# Nanobody variants against a Cedecea DUF1508 protein

The target is a DUF1508 domain-containing protein from Cedecea, possibly a single domain of it.

Target sequence: MQIVTFRPGLTGHRLYLVITRAYSRLSDRLLPLRHAPAEGPWIRNRSGHQAFRARAFRAKDGTWRGQVTFRTGWHAAEYRYGTLNTAAGHYRRRRDAFRAASLLAGQMATLRCRFN

Starting nanobody (VHH): QVQLVESGGGLVQPGGSLRLSCAASGSPLFVIAEGWYRQAPGKQRELVAHIDSNGRTNYADSVKGRFTISRDNAKNTVYLQMNSLKPEDTAVYYCNEKYFSITGPNSGDLVGTSSWGQGTQVTVSS

Backbone model:
Amino acid sequence: MQIVTFRPGLTGHRLYLVITRAYSRLSDRLLPLRHAPAEGPWIRNRSGHQAFRARAFRAKDGTWRGQVTFRTGWHAAEYRYGTLNTAAGHYRRRRDAFRAASLLAGQMATLRCRFN
Amino acid sequence: QVQLVESGGGLVQPGGSLRLSCAASGSPLFVIAEGWYRQAPGKQRELVAHIDSNGRTNYADSVKGRFTISRDNAKNTVYLQMNSLKPEDTAVYYCNEKYFSITGPNSGDLVGTSSWGQGTQVTVSS
Repeated sequence: MQIVTFRPGLTGHRLYLVITRAYSRLSDRLLPLRHAPAEGPWIRNRSGHQAFRARAFRAKDGTWRGQVTFRTGWHAAEYRYGTLNTAAGHYRRRRDAFRAASLLAGQMATLRCRFN
Repeated sequence: QVQLVESGGGLVQPGGSLRLSCAASGSPLFVIAEGWYRQAPGKQRELVAHIDSNGRTNYADSVKGRFTISRDNAKNTVYLQMNSLKPEDTAVYYCNEKYFSITGPNSGDLVGTSSWGQGTQVTVSS
């Protein structure tokens, strides 16, 4: 990975964009970045007892799958994890799989639980 | 994983009222919906009333205007207020909760399932 170093703060955000762009260009020649999985941020429910993260990844048949990783627990030592696939099952583009997973993760974060 | 305990059934005269309670316990990942079902002898179990996670309700035609489902989230309890009772309402009433939990020791897969209470008898008779 090629890294361009900047000072932190708002410059840190720009540095992230520059590094991501440089990494993309280098990886296009060594790794197929268009096939890299997509991952979203953790989205917490109201209490913070649960969190959900969208993911999209390429299956061996060349289609894209949307998935939500979820976790439950108050403390990292007690976290339990699981996954749920999007209802459609597979997509032609990474963007579509990731959008579906992102919608699902957001919906799950609003669902009623006993620790809301 | 979720346990449900019904109460409030009994014998009542036609035109009377009863209030059923369904206390829920356990730690599901999240709760989708609760419902009341009933089964008269020799008949299939039928939906009476349903309340979803957003509080939207739905009723069987035979009970509309007479029965009201409600939920107290702080108590984890669902109620069925039954007014203007008729002999045709005689049945065992069951509470049901649909929910997701994490199952399996290895994967932690999300599983949609439901739990049923043991039932409470409602008898409407002179």

The site comprises strand residues Gln50, Phe52, Phe70, Thr72 and Thr83–Asn85, loop residues Thr86 and Ala87, helix residues Leu104, Gln107, Met108 and Thr110, and the C-terminal tail, Leu111–Asn116.

All structures and binding effects are evaluated by computation, and none is measured. Residues are numbered sequentially along each chain, not by an antibody scheme. Replacements are always in the nanobody, and each mutant is compared with the parent, the best design so far. The first parent is the starting nanobody, which has no reliably modelled pose.

## Mutant 1

Phe30→Val + Gly104→Asn + Gly108→Arg shrinks a CDR1 aromatic and replaces two CDR3 glycines, none with assignable contacts. Predicted affinity falls. The mutant also lacks a reliable pose, so contacts offer no explanation.

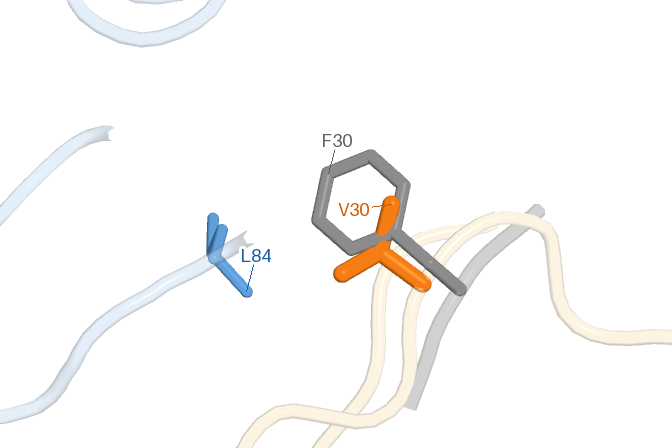
Phe30→Val near target Leu84, with the parent overlaid on the mutant pose; old side chains are gray, new ones orange and target residues blue. The close-ups each come from a single predicted structure, whose polar contacts are dashed; a bond that most other predictions lack is treated as absent in the text.

## Mutant 2

Phe30→Leu + Val31→Thr + Gly104→Asn trades an aromatic ring for an aliphatic side chain and adds polar groups to CDR1 and CDR3. The modelled interface deteriorates, and the docking remains uncertain.

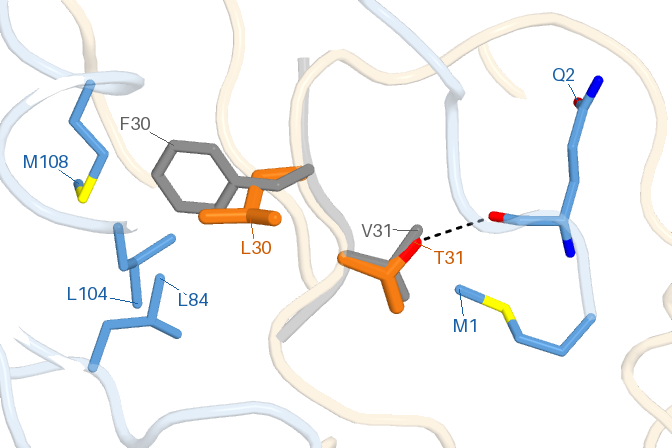
Phe30→Leu + Val31→Thr, overlaid near target Leu84, Leu104 and Met108.

## Mutant 3

Ile102→Pro + Gly108→Ser restricts the CDR3 backbone at two positions without known partners. The result is a fall in predicted affinity. Any stiffening of the loop fails to settle a pose.

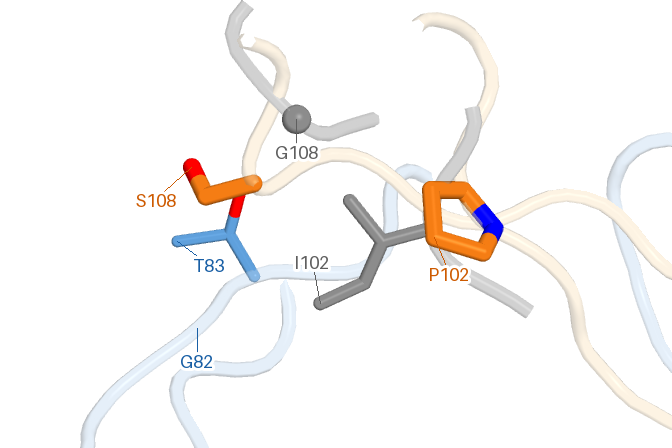
Ile102→Pro + Gly108→Ser, overlaid near target Gly82 and Thr83.

## Mutant 4

Ser27→Asn + Glu97→Gly places an amide in CDR1 and removes an acid from the base of CDR3. Predicted affinity drops, with no dependable contacts to show why.

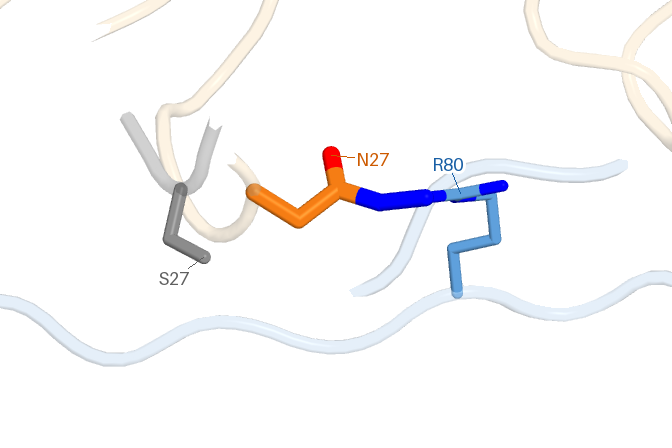
Ser27→Asn, overlaid near target Arg80.

## Mutant 5

Gly26→Trp + Gly108→Ser replaces a flexible glycine in each of CDR1 and CDR3. The modelled interface deteriorates. Neither the large indole nor the small hydroxyl yields a defined binding mode.

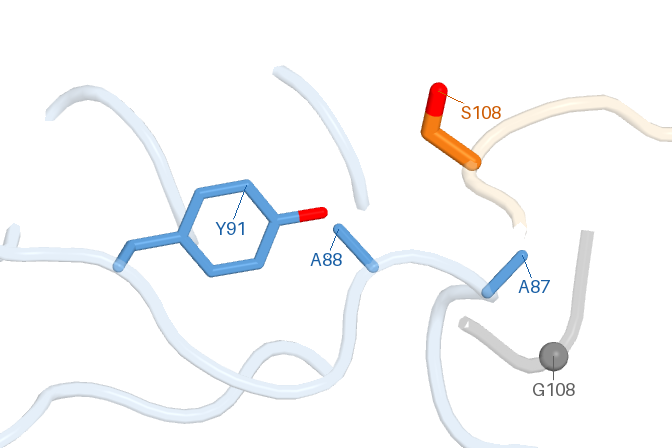
Gly108→Ser, overlaid near target Ala87, Ala88 and Tyr91.

## Mutant 6

Leu29→Ile + Glu34→Asp shifts a branch point and shortens an acid, both in CDR1. Although the chemistry is conserved, predicted affinity falls, and the pose stays unresolved.

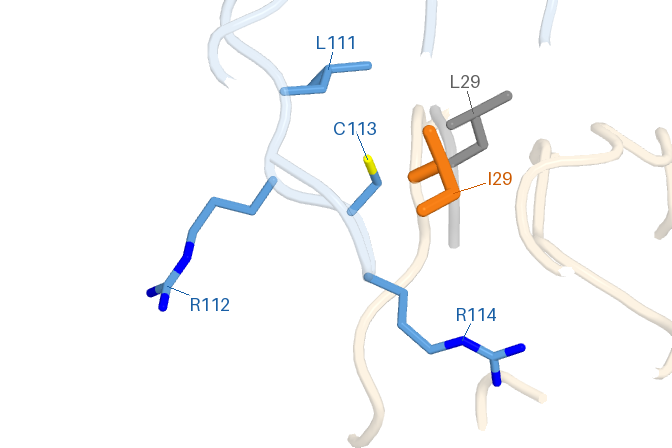
Leu29→Ile, overlaid near target Leu111 through Arg114.

## Mutant 7

Ser53→Pro + Ser107→Thr introduces a ring in CDR2 and a methyl group in CDR3. The modelled interface deteriorates, and the placement is again too uncertain to interpret.

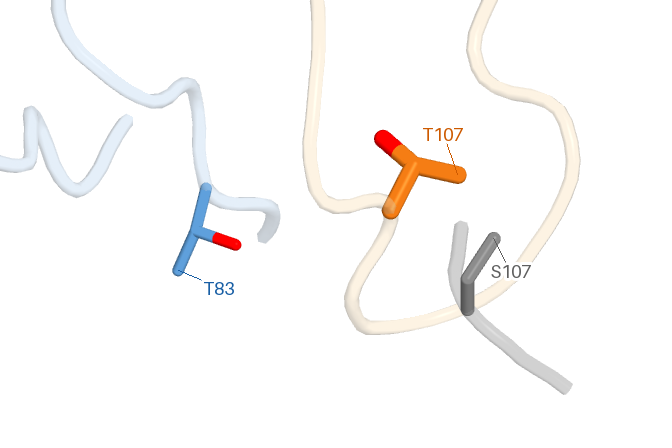
Ser107→Thr, overlaid near target Thr83.

## Mutant 8

Ser27→Leu + Leu29→Asn + Phe30→Leu redistributes the hydrophobic side chains of CDR1. Predicted affinity declines. Like the earlier mutants lacking Phe30, this one finds no reliable pose, but neither does the parent.

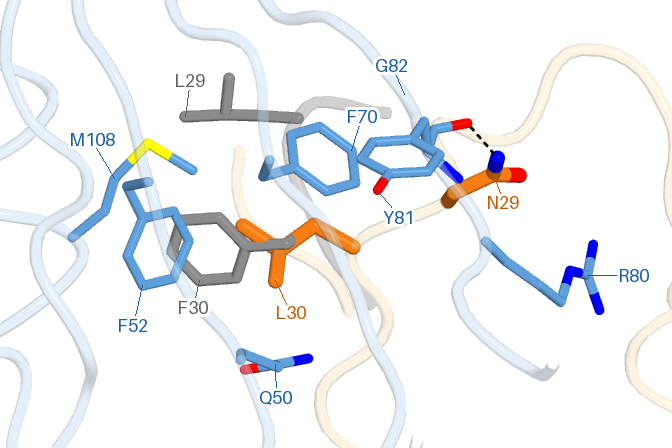
Leu29→Asn + Phe30→Leu, overlaid near target Gln50, Phe52, Phe70 and Met108.

## Mutant 9

Pro28→Arg + Ile102→Phe + Gly104→Lys adds positive charge to CDR1 and CDR3, along with a CDR3 aromatic. Predicted affinity falls. Extra cations may suit an arginine-rich target poorly, though no trustworthy pose supports this inference.

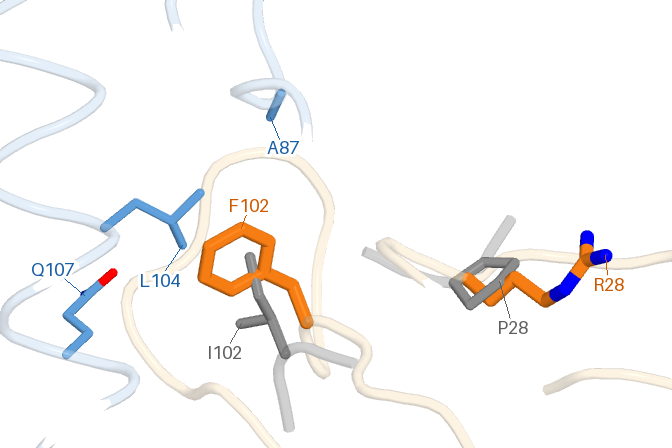
Pro28→Arg + Ile102→Phe, overlaid near target Ala87, Leu104 and Gln107.

## Mutant 10

Pro28→Ala + Ile102→Glu removes the CDR1 proline and makes a hydrophobic CDR3 position acidic. Neither old residue has an assignable partner. The modelled interface improves, and this mutant becomes the parent.

A defined pose now appears. Ala28 forms a backbone-to-backbone hydrogen bond with target Arg114, and Glu102 forms a salt bridge with target Arg80. Alanine supplies the backbone NH that proline lacks, which may help CDR1 lie along the target's tail, although arginine also supplies it in mutant 9 without benefit. Glutamate offers a complementary charge that proline and phenylalanine at 102 do not. Either replacement, or both, could be responsible.

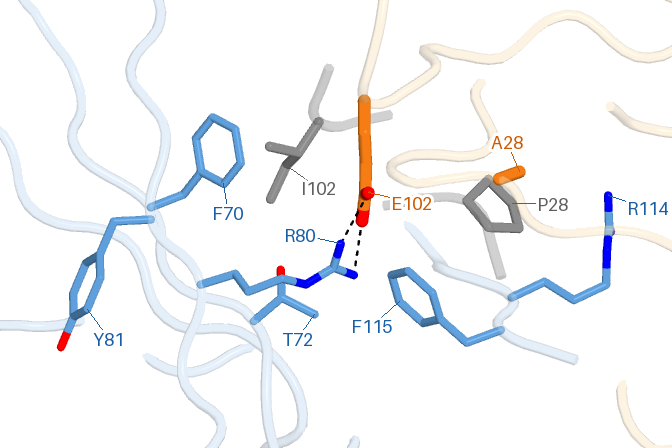
Pro28→Ala + Ile102→Glu with target Phe70, Arg80, Arg114 and Phe115.

## Mutant 11

Glu34→Pro + Glu97→Phe replaces the CDR1 acid that forms a salt bridge with target Arg112 and the CDR3 acid that pairs with target Arg114. Predicted affinity falls sharply, and the defined pose is lost. The tail arginines probably need these countercharges, although proline may also distort the nanobody backbone.

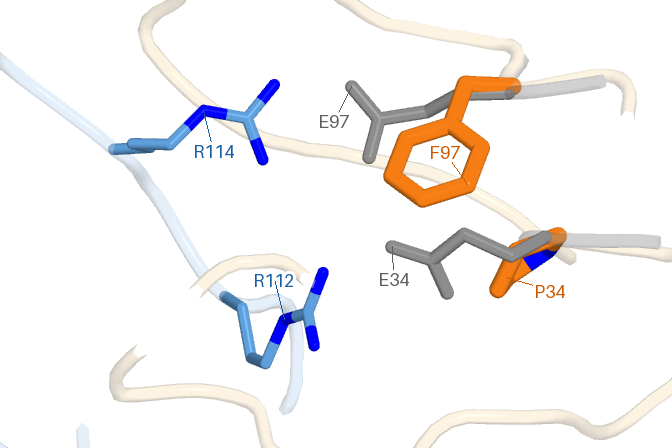
Glu34→Pro + Glu97→Phe, laid onto the parent pose with target Arg112 and Arg114.

## Mutant 12

Leu29→Met + Glu34→Arg alters two CDR1 residues. Leu29 rests against target Phe115 and hydrogen-bonds through its backbone to target Gln50, while Glu34 pairs with target Arg112. The modelled interface deteriorates severely, leaving no reliable pose. Charge reversal beside Arg112 is the likelier cause, since methionine remains hydrophobic, but the effects are not separated.

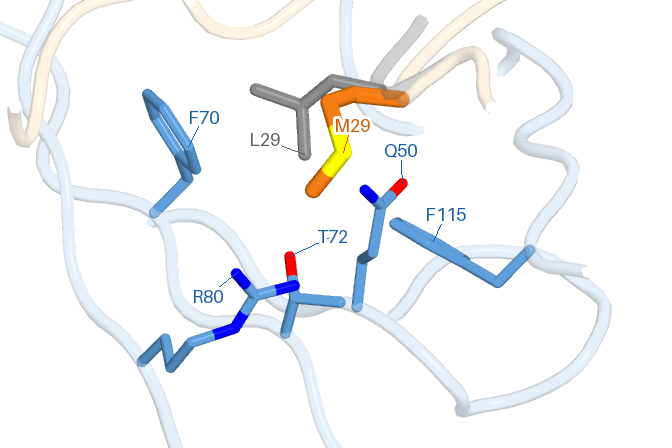
Leu29→Met, laid onto the parent pose with target Gln50, Phe70 and Phe115.

## Mutant 13

Gly104→Gln + Ser107→Lys lengthens two CDR3 residues that have no consistent target contact. Predicted affinity rises, and both replacements are carried forward.

Gln104 still has no partner, and Lys107 only grazes target Leu84 and Asn85. The larger changes lie elsewhere. Nanobody Asn106 now packs against target Leu84, and nanobody Leu110 leaves target Phe70 and gains the helix residues Leu104 and Gln107. Nanobody Ile32 loses its packing on target Leu111, and Ser53 its hydrogen bond to the target Arg112 backbone. The benefit is probably indirect, through a repositioned CDR3.

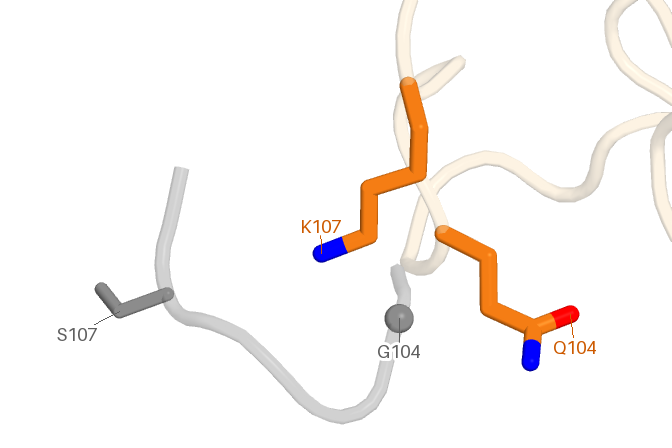
Gly104→Gln + Ser107→Lys, overlaid, with no target residue near enough to draw.

## Mutant 14

Ala28→Ser + Ile32→Phe + Ser53→Ile enlarges three residues facing the tail. Ala28 makes the backbone bond with target Arg114, Ile32 in CDR1 brushes target Leu111, and Ser53 in CDR2 packs against that same leucine. Predicted affinity drops steeply, and the docking becomes uncertain. Serine could still make the backbone bond, so crowding around Leu111 is a plausible cause.

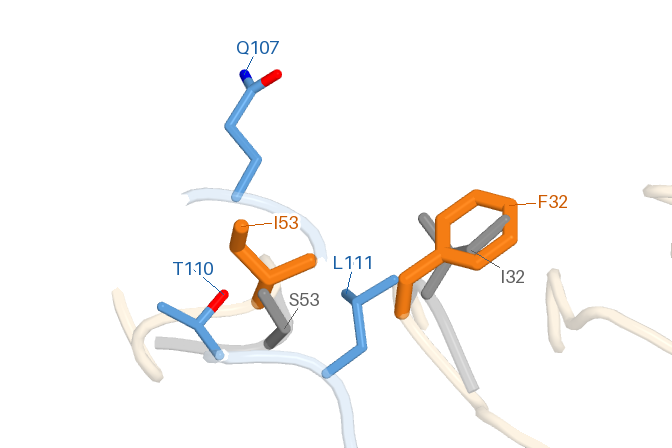
Ile32→Phe + Ser53→Ile, laid onto the parent pose with target Gln107, Thr110 and Leu111.

## Mutant 15

Ala28→Gly + Phe30→Val + Asn106→Asp affects three contact residues. Ala28 bonds to the target Arg114 backbone, Phe30 nestles among target Gln50, Phe52, Phe70, Met108 and Leu111, and Asn106 lies against target Leu84. The modelled interface deteriorates greatly, and no dependable pose remains. Valine is probably too small to fill the largely hydrophobic pocket. Glycine may also loosen CDR1, and aspartate brings charge next to a leucine.

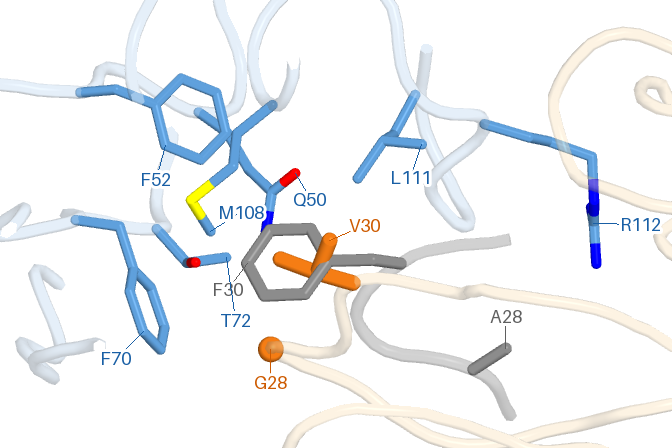
Ala28→Gly + Phe30→Val with target Gln50, Phe52, Phe70, Met108 and Leu111.

## Mutant 16

Ser27→Asp + Ser53→Ala + Asn54→Asp adds an acid each to CDR1 and CDR2 and removes a hydroxyl. Ser27 lies against target Phe115 and hydrogen-bonds to the target Asn116 backbone, Ser53 packs against target Leu111, and Asn54 skims target Thr110. Predicted affinity rises, and all three replacements are kept.

Asp27 preserves the serine's contacts, Ala53 lightly touches target Thr110 and Leu111, and Asp54 stays marginal. Nanobody Ala28 gains packing on target Arg114, while Leu29 loses its packing on target Phe115 and framework Arg71 its packing on target Arg112. No new salt bridge explains the result, though added negative charge may complement the basic target at longer range.

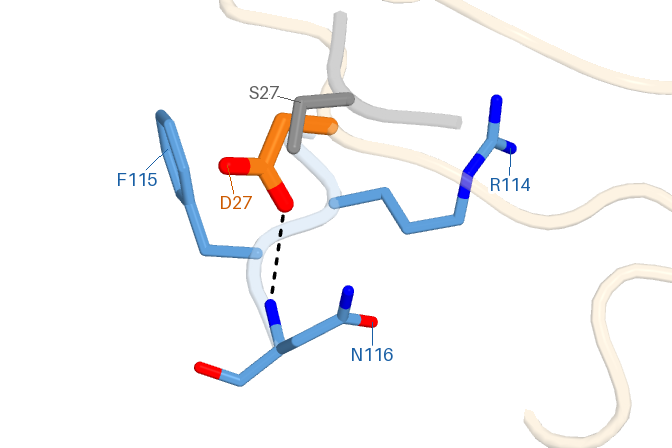
Ser27→Asp with target Arg114, Phe115 and Asn116.

## Final design

The best design is mutant 16, which carries Ser27→Asp + Pro28→Ala + Ser53→Ala + Asn54→Asp + Ile102→Glu + Gly104→Gln + Ser107→Lys. Its predicted affinity is far above that of the starting nanobody, although the interface is modelled with only moderate confidence.

Final sequence: QVQLVESGGGLVQPGGSLRLSCAASGDALFVIAEGWYRQAPGKQRELVAHIDADGRTNYADSVKGRFTISRDNAKNTVYLQMNSLKPEDTAVYYCNEKYFSETQPNKGDLVGTSSWGQGTQVTVSS

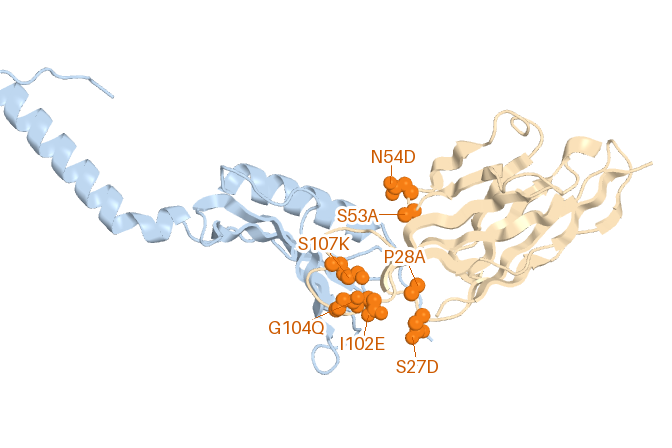
The final complex, with the target pale blue, the nanobody pale orange and side chains that differ from the start as orange spheres.

## What the predictions favor

The predictions favor a CDR1 that runs along the target's tail. The backbones of nanobody Gly26 and Ala28 hydrogen-bond to target Arg114, that of Val31 to Arg112, and that of Leu29 to Gln50 on a strand. Alanine is the preferred residue among those tried at 28, and Asp27 suits the end of the tail.

The tail arginines call for acidic and polar partners. Nanobody Glu34 and framework Asn73 engage target Arg112, while Glu97 and framework Asn76 engage target Arg114. Framework Arg71 remains a like charge near Arg112. The Glu102 salt bridge to target Arg80 is not among the final model's contacts, so its role is less certain.

The hydrophobic surface favors an aromatic at nanobody position 30, supported by Leu29 against target Phe70 and Leu110 against target Leu104, Gln107, Met108 and Leu111. Position 53 appears best kept small.

The predictions argue against removing or reversing the charges at 34 and 97, shrinking Phe30, and adding bulk at 32 and 53. Because every mutant combines replacements, these preferences are inferences rather than isolated effects.